Client: What are the starting sequences?

Consultant: The target is a response regulator from the Parcubacteria group, possibly just one domain of it: MNTKVKILIIEDDKDQIFMYRFKFEKEGFAFFSARTGAEGIKTAKTEKPDLILLDLILINESGVDILEKLKADEAVKNIPVIILTNLAKKELKARAQELGIVDFIIKTQILPAELVARVKKALKI

The binder is a nanobody, numbered sequentially rather than by an antibody scheme: QVQLVETGGGLVQAGGSLRLSCAASGNISSIYLMGWFRQAPGKQRELVAAIFKDGEAPYADSVKGRFTISRDNTKGSVYLQMNSLKPEDTAVYYCAASWNPYFSARFFYWGRGTQVTVSS

Backbone model:
Amino acid sequence: MNTKVKILIIEDDKDQIFMYRFKFEKEGFAFFSARTGAEGIKTAKTEKPDLILLDLILINESGVDILEKLKADEAVKNIPVIILTNLAKKELKARAQELGIVDFIIKTQILPAELVARVKKALKI
Amino acid sequence: QVQLVETGGGLVQAGGSLRLSCAASGNISSIYLMGWFRQAPGKQRELVAAIFKDGEAPYADSVKGRFTISRDNTKGSVYLQMNSLKPEDTAVYYCAASWNPYFSARFFYWGRGTQVTVSS
Repeated sequence: MNTKVKILIIEDDKDQIFMYRFKFEKEGFAFFSARTGAEGIKTAKTEKPDLILLDLILINESGVDILEKLKADEAVKNIPVIILTNLAKKELKARAQELGIVDFIIKTQILPAELVARVKKALKI
Repeated sequence: QVQLVETGGGLVQAGGSLRLSCAASGNISSIYLMGWFRQAPGKQRELVAAIFKDGEAPYADSVKGRFTISRDNTKGSVYLQMNSLKPEDTAVYYCAASWNPYFSARFFYWGRGTQVTVSS
């Protein structure tokens, strides 16, 4: 039981968190969530997830700023990050890619099973 | 272009059961995700259960084992069977639907709601 892969989502919409939790837990993952960047960074340090899903659109915060903080923090900078967002601005995607994300996914273009598969690919499992 | 109408609310004693129904009309072929939300006075609205076109149905932890969501894709109807009701389940229950087939979970169509009151 302690061998479950741990996923952290940083997302401010509780209904979306609910839906993603359902899918990932059904697939056997341990699922953690954070509704702010500060909570996300703290949870990444305490739970040490195997992968972070990060929305670029958060209330009162920039997801790119959160990504910068994650990649600058020695305790968590090596955790793979997938961007999962409805925002498709080229400048934000380019910046996220410069910061070393492993995938960039538009929420309205990916089915639930495909998202799980992309996470498994990023984790080489 | 979808209208949702809830029925089946009412007053029930704790431990009792109610069945909510929601009928969709209009362009129902575009509906992928349907669900039930509830809002108690002074509380934020919360998702209670949702159901995809393929029948997969997540539930809030507070209702697991007591509530069952089901849907009839040909009629465009969604149902919520509520058993073992508690006073904490008292709320206005809203039917909601989304044309979005993905977990982005934005519900675009809403009913007017039906009151459920559970007395102790």

Client: Where does it sit?

Consultant: On a helical stretch of the target from Lys14 to Lys26, and on the neighbouring loop from Lys107 to Leu111. All structures and binding effects here are model predictions, so experiments might show something different.

Client: How does binding shift with isoleucine in place of Glu56, phenylalanine in place of Tyr59, alanine in place of Pro101 and glycine in place of Phe103?

Consultant: Predicted binding shifts sharply downward, so the starting design remains the running best. No reliable pose emerges. The binder's Glu56 previously formed a salt bridge with target Lys26, and its Phe103 lay against target Tyr20, Lys23 and Pro112. Losing that charge and that ring could both hurt, but the four changes can't be separated.

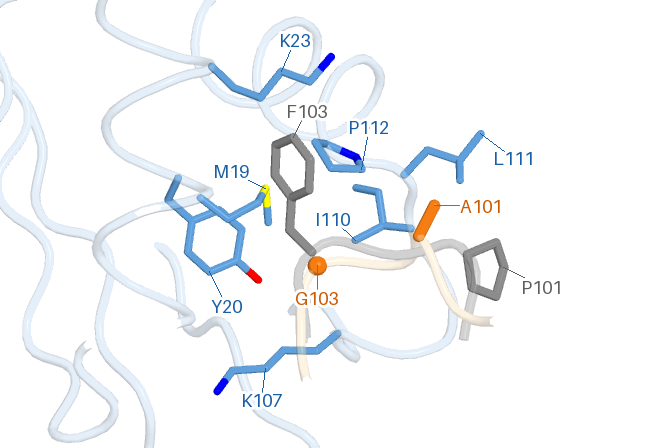
Glycine in place of Phe103 and alanine in place of Pro101 near target Tyr20, Lys23, Leu111 and Pro112, with old side chains gray, new ones orange and target residues blue. Each close-up shows one of several predicted models, with close polar atoms joined by dashes; the text goes by what most predictions agree on, which may be fewer bonds.

Client: Characterise the effect of tyrosine in place of Leu33, lysine in place of Glu56, phenylalanine in place of Tyr59 and histidine in place of Tyr102.

Consultant: Very unfavourable: predicted binding suffers, and the binder cannot be placed with confidence. Its Tyr102 normally covers the target loop from Thr108 to Leu111, which a smaller, more polar histidine may do poorly. Lysine at 56 could also repel target Lys26.

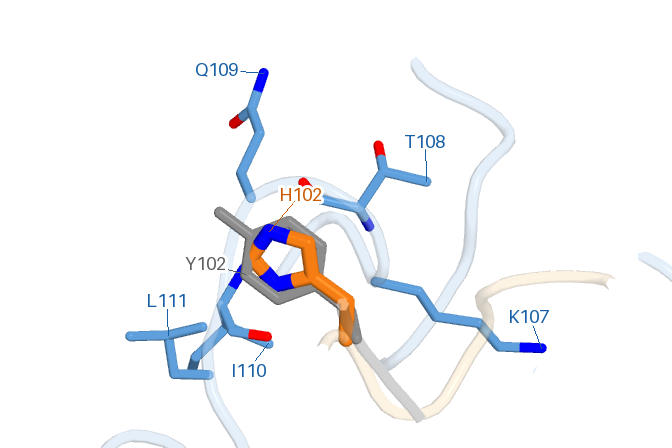
Histidine in place of Tyr102, beside target residues Lys107 to Leu111.

Client: True or false: with leucine in place of Phe52, the binder no longer binds as well as the running best.

Consultant: False; it is predicted to bind better, and becomes the running best. In CDR2, the phenylalanine rested on target Met19, whereas leucine only grazes it. Less contact doesn't explain a gain, though a smaller hydrophobic side chain may fit more easily.

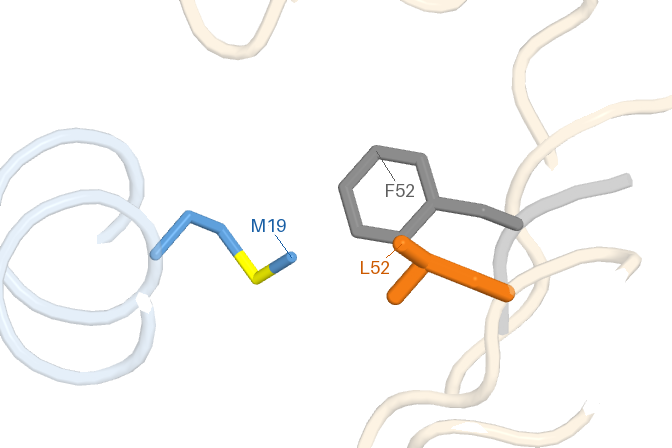
Leucine in place of Phe52, beside target Met19.

Client: What does isoleucine in place of Leu33 do, together with threonine in place of both Pro101 and Phe103?

Consultant: It greatly weakens predicted binding, leaving no dependable pose. In the running best, Leu33 meets target Met19, Pro101 meets target Leu111, and Phe103 spans target Met19, Tyr20, Lys23 and Pro112. Threonine could hardly fill that ring's space, although the other changes may contribute.

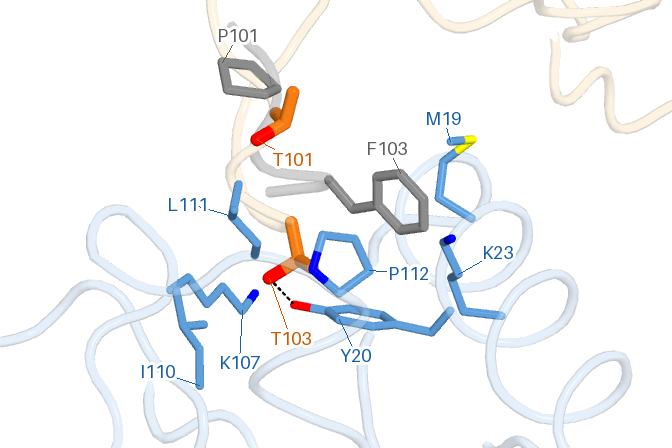
Threonine in place of Phe103 and Pro101, near target Met19, Tyr20, Lys23, Leu111 and Pro112.

Client: How does binding shift with aspartate in place of Glu56 and glycine in place of both Pro58 and Ser104?

Consultant: It shifts upward in the prediction, and all three changes join the running best. Asp56 keeps the salt bridge to target Lys26 but leaves target Phe22, which the binder's Leu52 now contacts. Gly58 only skims target Phe18 and Phe22, where proline sat snugly. Gly104 gives up serine's hydrogen bond to the backbone of target Lys107. Smaller residues may let the loops settle differently, but no single change can take the credit.

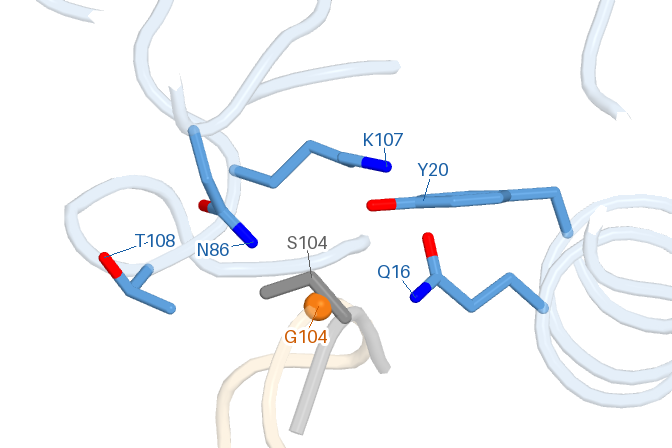
Glycine in place of Ser104, among target Gln16, Tyr20, Asn86, Lys107 and Thr108.

Client: Characterise the effect of arginine in place of Gly58.

Consultant: Strongly unfavourable: predicted binding suffers, with no credible pose. The glycine lies close to target Phe18 and Phe22. That aromatic patch accommodated a compact proline, but probably cannot accept a long, charged side chain.

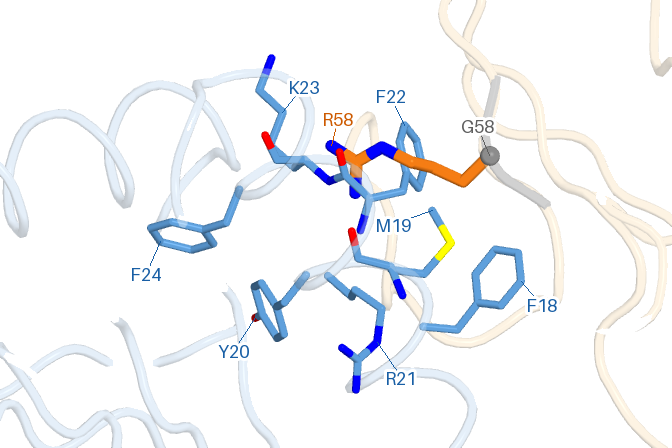
Arginine in place of Gly58, laid onto the earlier design's pose near target Phe18, Met19 and Phe22.

Client: True or false: with glycine in place of Asp56, the binder no longer binds as well as the running best.

Consultant: True, it is predicted to bind far less well, and its position becomes uncertain. Glycine removes the carboxylate that pairs with target Lys26. Since this change comes alone, it suggests that the acid matters, though extra loop flexibility could also hurt.

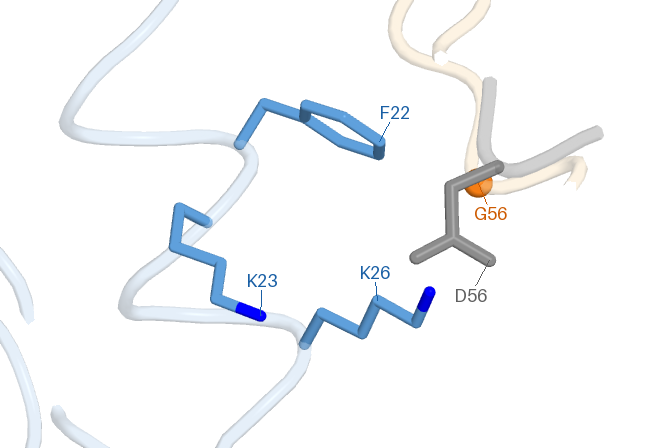
Glycine in place of Asp56, near target Phe22, Lys23 and Lys26.

Client: What happens to binding with valine in place of Leu33, phenylalanine in place of Leu52, glutamate in place of Asp56 and proline in place of Gly58?

Consultant: Predicted binding weakens, so the running best stands. Val33 loosens the contact with target Met19, while the restored CDR2 residues touch more. Phe52 reaches target Met19, Phe22 and Lys23, Glu56 forms salt bridges with target Lys23 and Lys26, and Pro58 presses on target Phe18 and Phe22. Here, more contacts do not mean a better design.

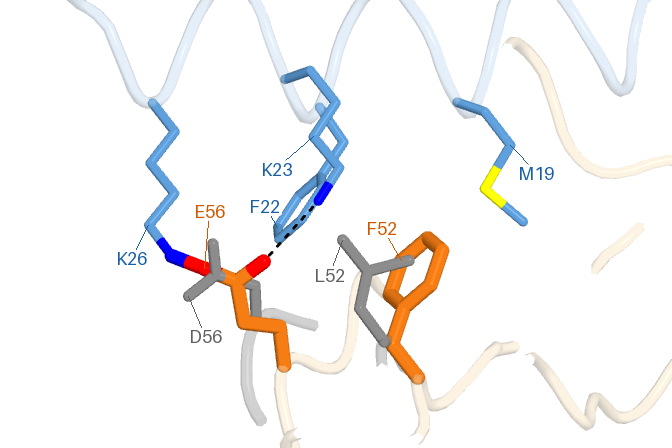
Glutamate in place of Asp56 and phenylalanine in place of Leu52, near target Met19, Phe22, Lys23 and Lys26.

Client: How does binding shift with isoleucine in place of Pro101?

Consultant: Downward, according to the prediction. Both side chains lie against target Leu111, so contacts don't explain the loss. Proline's ring restricts the backbone and may help hold CDR3 in shape.

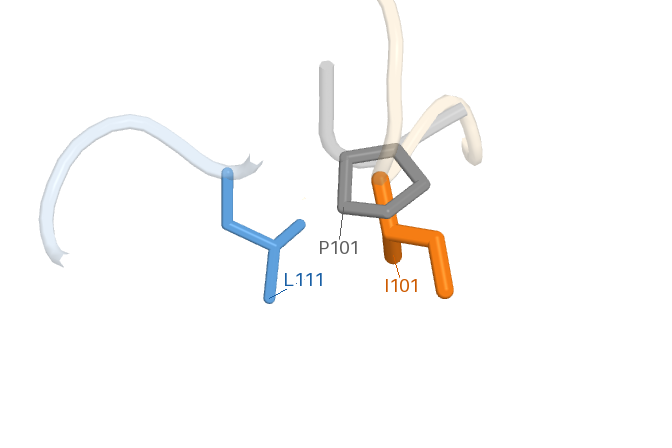
Isoleucine in place of Pro101, beside target Leu111.

Client: Characterise the effect of tyrosine in place of Leu52, glycine in place of Tyr102, and arginine in place of both Gly58 and Gly104.

Consultant: Highly unfavourable: predicted binding suffers, and no convincing pose remains. Arginine at 58 was already very damaging alone, so this says little about the others. Still, Gly102 strips a ring from the target's loop, and Arg104 may crowd the space near target Tyr20 and Lys107.

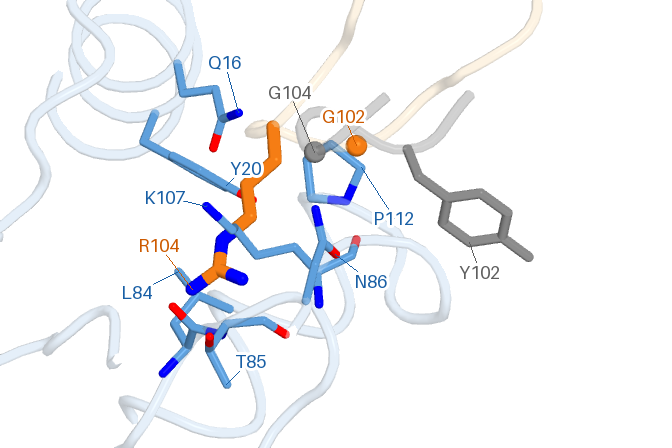
Glycine in place of Tyr102 and arginine in place of Gly104, laid onto the earlier design's pose near target Gln16, Tyr20, Asn86 and Lys107.

Client: True or false: with serine in place of Pro101, the binder no longer binds as well as the running best.

Consultant: True, its predicted binding is weaker. Serine only brushes target Leu111 and Pro112, where proline sat firmly on Leu111. With polar and hydrophobic replacements both falling short, proline's shape or rigidity seems to be what counts.

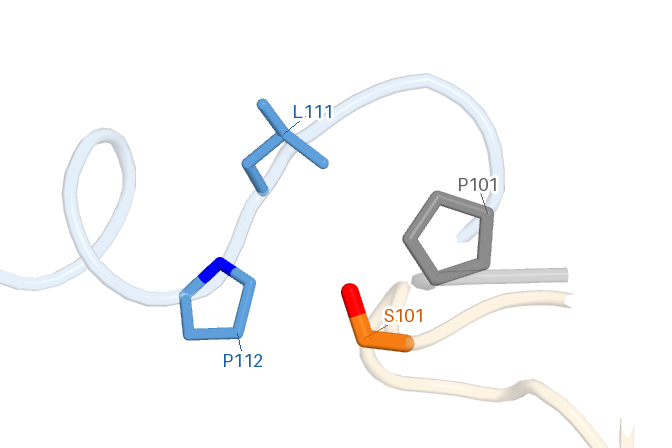
Serine in place of Pro101, near target Leu111 and Pro112.

Client: What does threonine in place of Leu33 do to binding?

Consultant: It strengthens predicted binding, giving a new running best. This CDR1 position goes from resting on target Met19 to scarcely meeting it, so contacts offer no clear reason. A smaller, more polar residue may suit it. The similarly sized valine appeared in a weaker design, but alongside other changes.

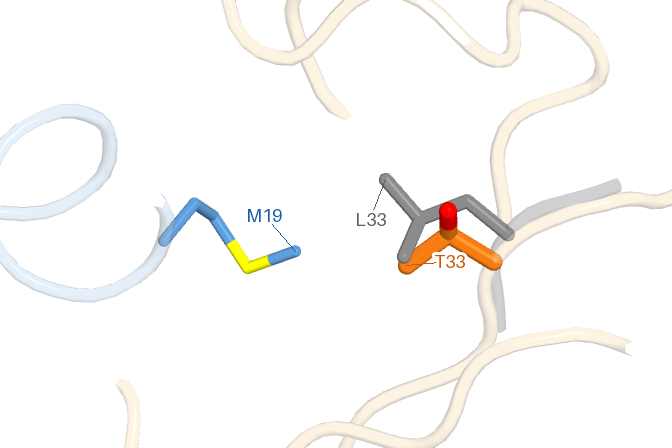
Threonine in place of Leu33, beside target Met19.

Client: How does binding shift with glutamine in place of Ala105?

Consultant: It doesn't shift appreciably in the prediction, so the running best keeps alanine. Glutamine lies more closely against target Thr108, and the binder's Asp56 gains a salt bridge to target Lys23, but these bring no evident benefit.

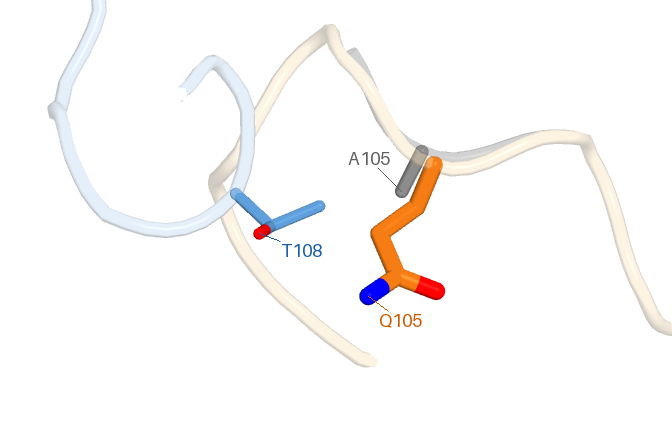
Glutamine in place of Ala105, beside target Thr108.

Client: Characterise the effect of serine in place of Asn100, glutamine in place of Ala105, lysine in place of Arg106 and aspartate in place of Phe108.

Consultant: Favourable: predicted binding improves, and all four changes are carried forward. Binder positions 100, 106 and 108 have no lasting target contact before or after, and Gln105, neutral alone, only grazes target Thr108 here. The framework's Leu47 gains contact with target Met19. The benefit may be indirect, perhaps through the shape of CDR3.

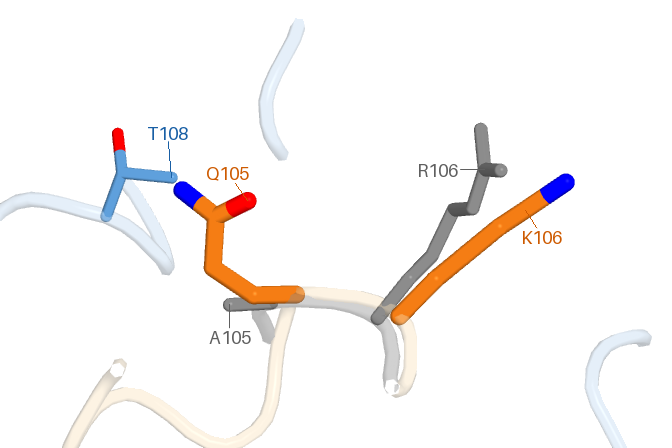
Glutamine in place of Ala105 and lysine in place of Arg106, with target Thr108.

Client: True or false: with tryptophan in place of Ala50, tyrosine in place of Leu52 and threonine in place of Ala57, the binder no longer binds as well as the running best.

Consultant: True, it is expected to bind much less well, with no trustworthy pose. The binder's Ala50 already sits against target Met19, while its Leu52 and Ala57 face target Phe22. Enlarging all three probably overcrowds this surface.

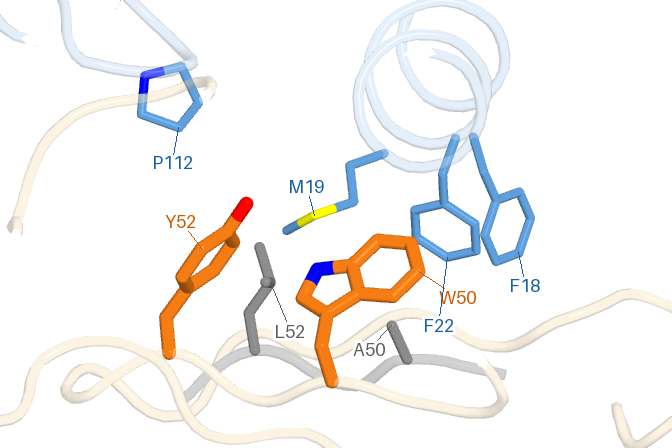
Tryptophan in place of Ala50 and tyrosine in place of Leu52, near target Phe18, Met19 and Phe22.

Client: Which design is best overall?

Consultant: The one combining Thr33, Leu52, Asp56, Gly58, Ser100, Gly104, Gln105, Lys106 and Asp108. It has a confidently modelled interface and is predicted to bind far better than the start: QVQLVETGGGLVQAGGSLRLSCAASGNISSIYTMGWFRQAPGKQRELVAAILKDGDAGYADSVKGRFTISRDNTKGSVYLQMNSLKPEDTAVYYCAASWSPYFGQKFDYWGRGTQVTVSS

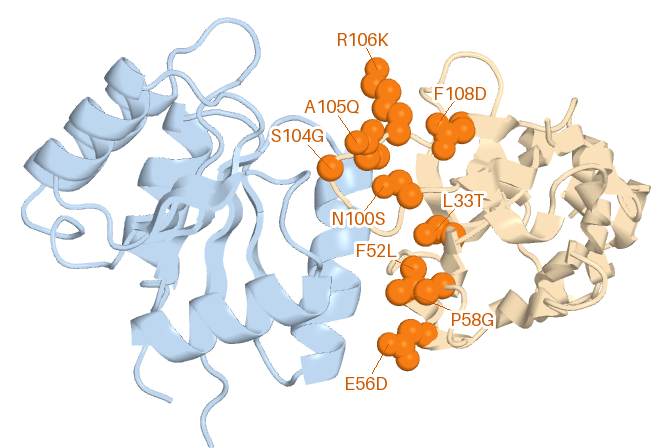
The whole final complex, with the target pale blue, the binder pale orange and side chains that differ from the start as orange spheres.

Client: So what does this target want from a binder?

Consultant: The predictions favor modest hydrophobic side chains, the binder's Leu47, Ala50 and Leu52, over target Phe18, Met19 and Phe22, with threonine at 33 nearby. In CDR3 they favor Pro101 against target Leu111, Tyr102 along the target's loop, and Phe103 against target Met19, Tyr20, Lys23 and Pro112, though neither aromatic residue was changed alone.

The framework contributes too: Phe37 meets target Asp15, Gln44 and the backbone of Arg45 hydrogen-bond to target Lys14, and Lys64 pairs with target Glu25. The predictions also favor keeping an acid at binder position 56, although its salt bridge to target Lys26 is not among the final design's main contacts.

They argue against arginine at 58, glycine at 56, replacing Pro101, adding bulk in CDR2, and judging a change by added contact alone.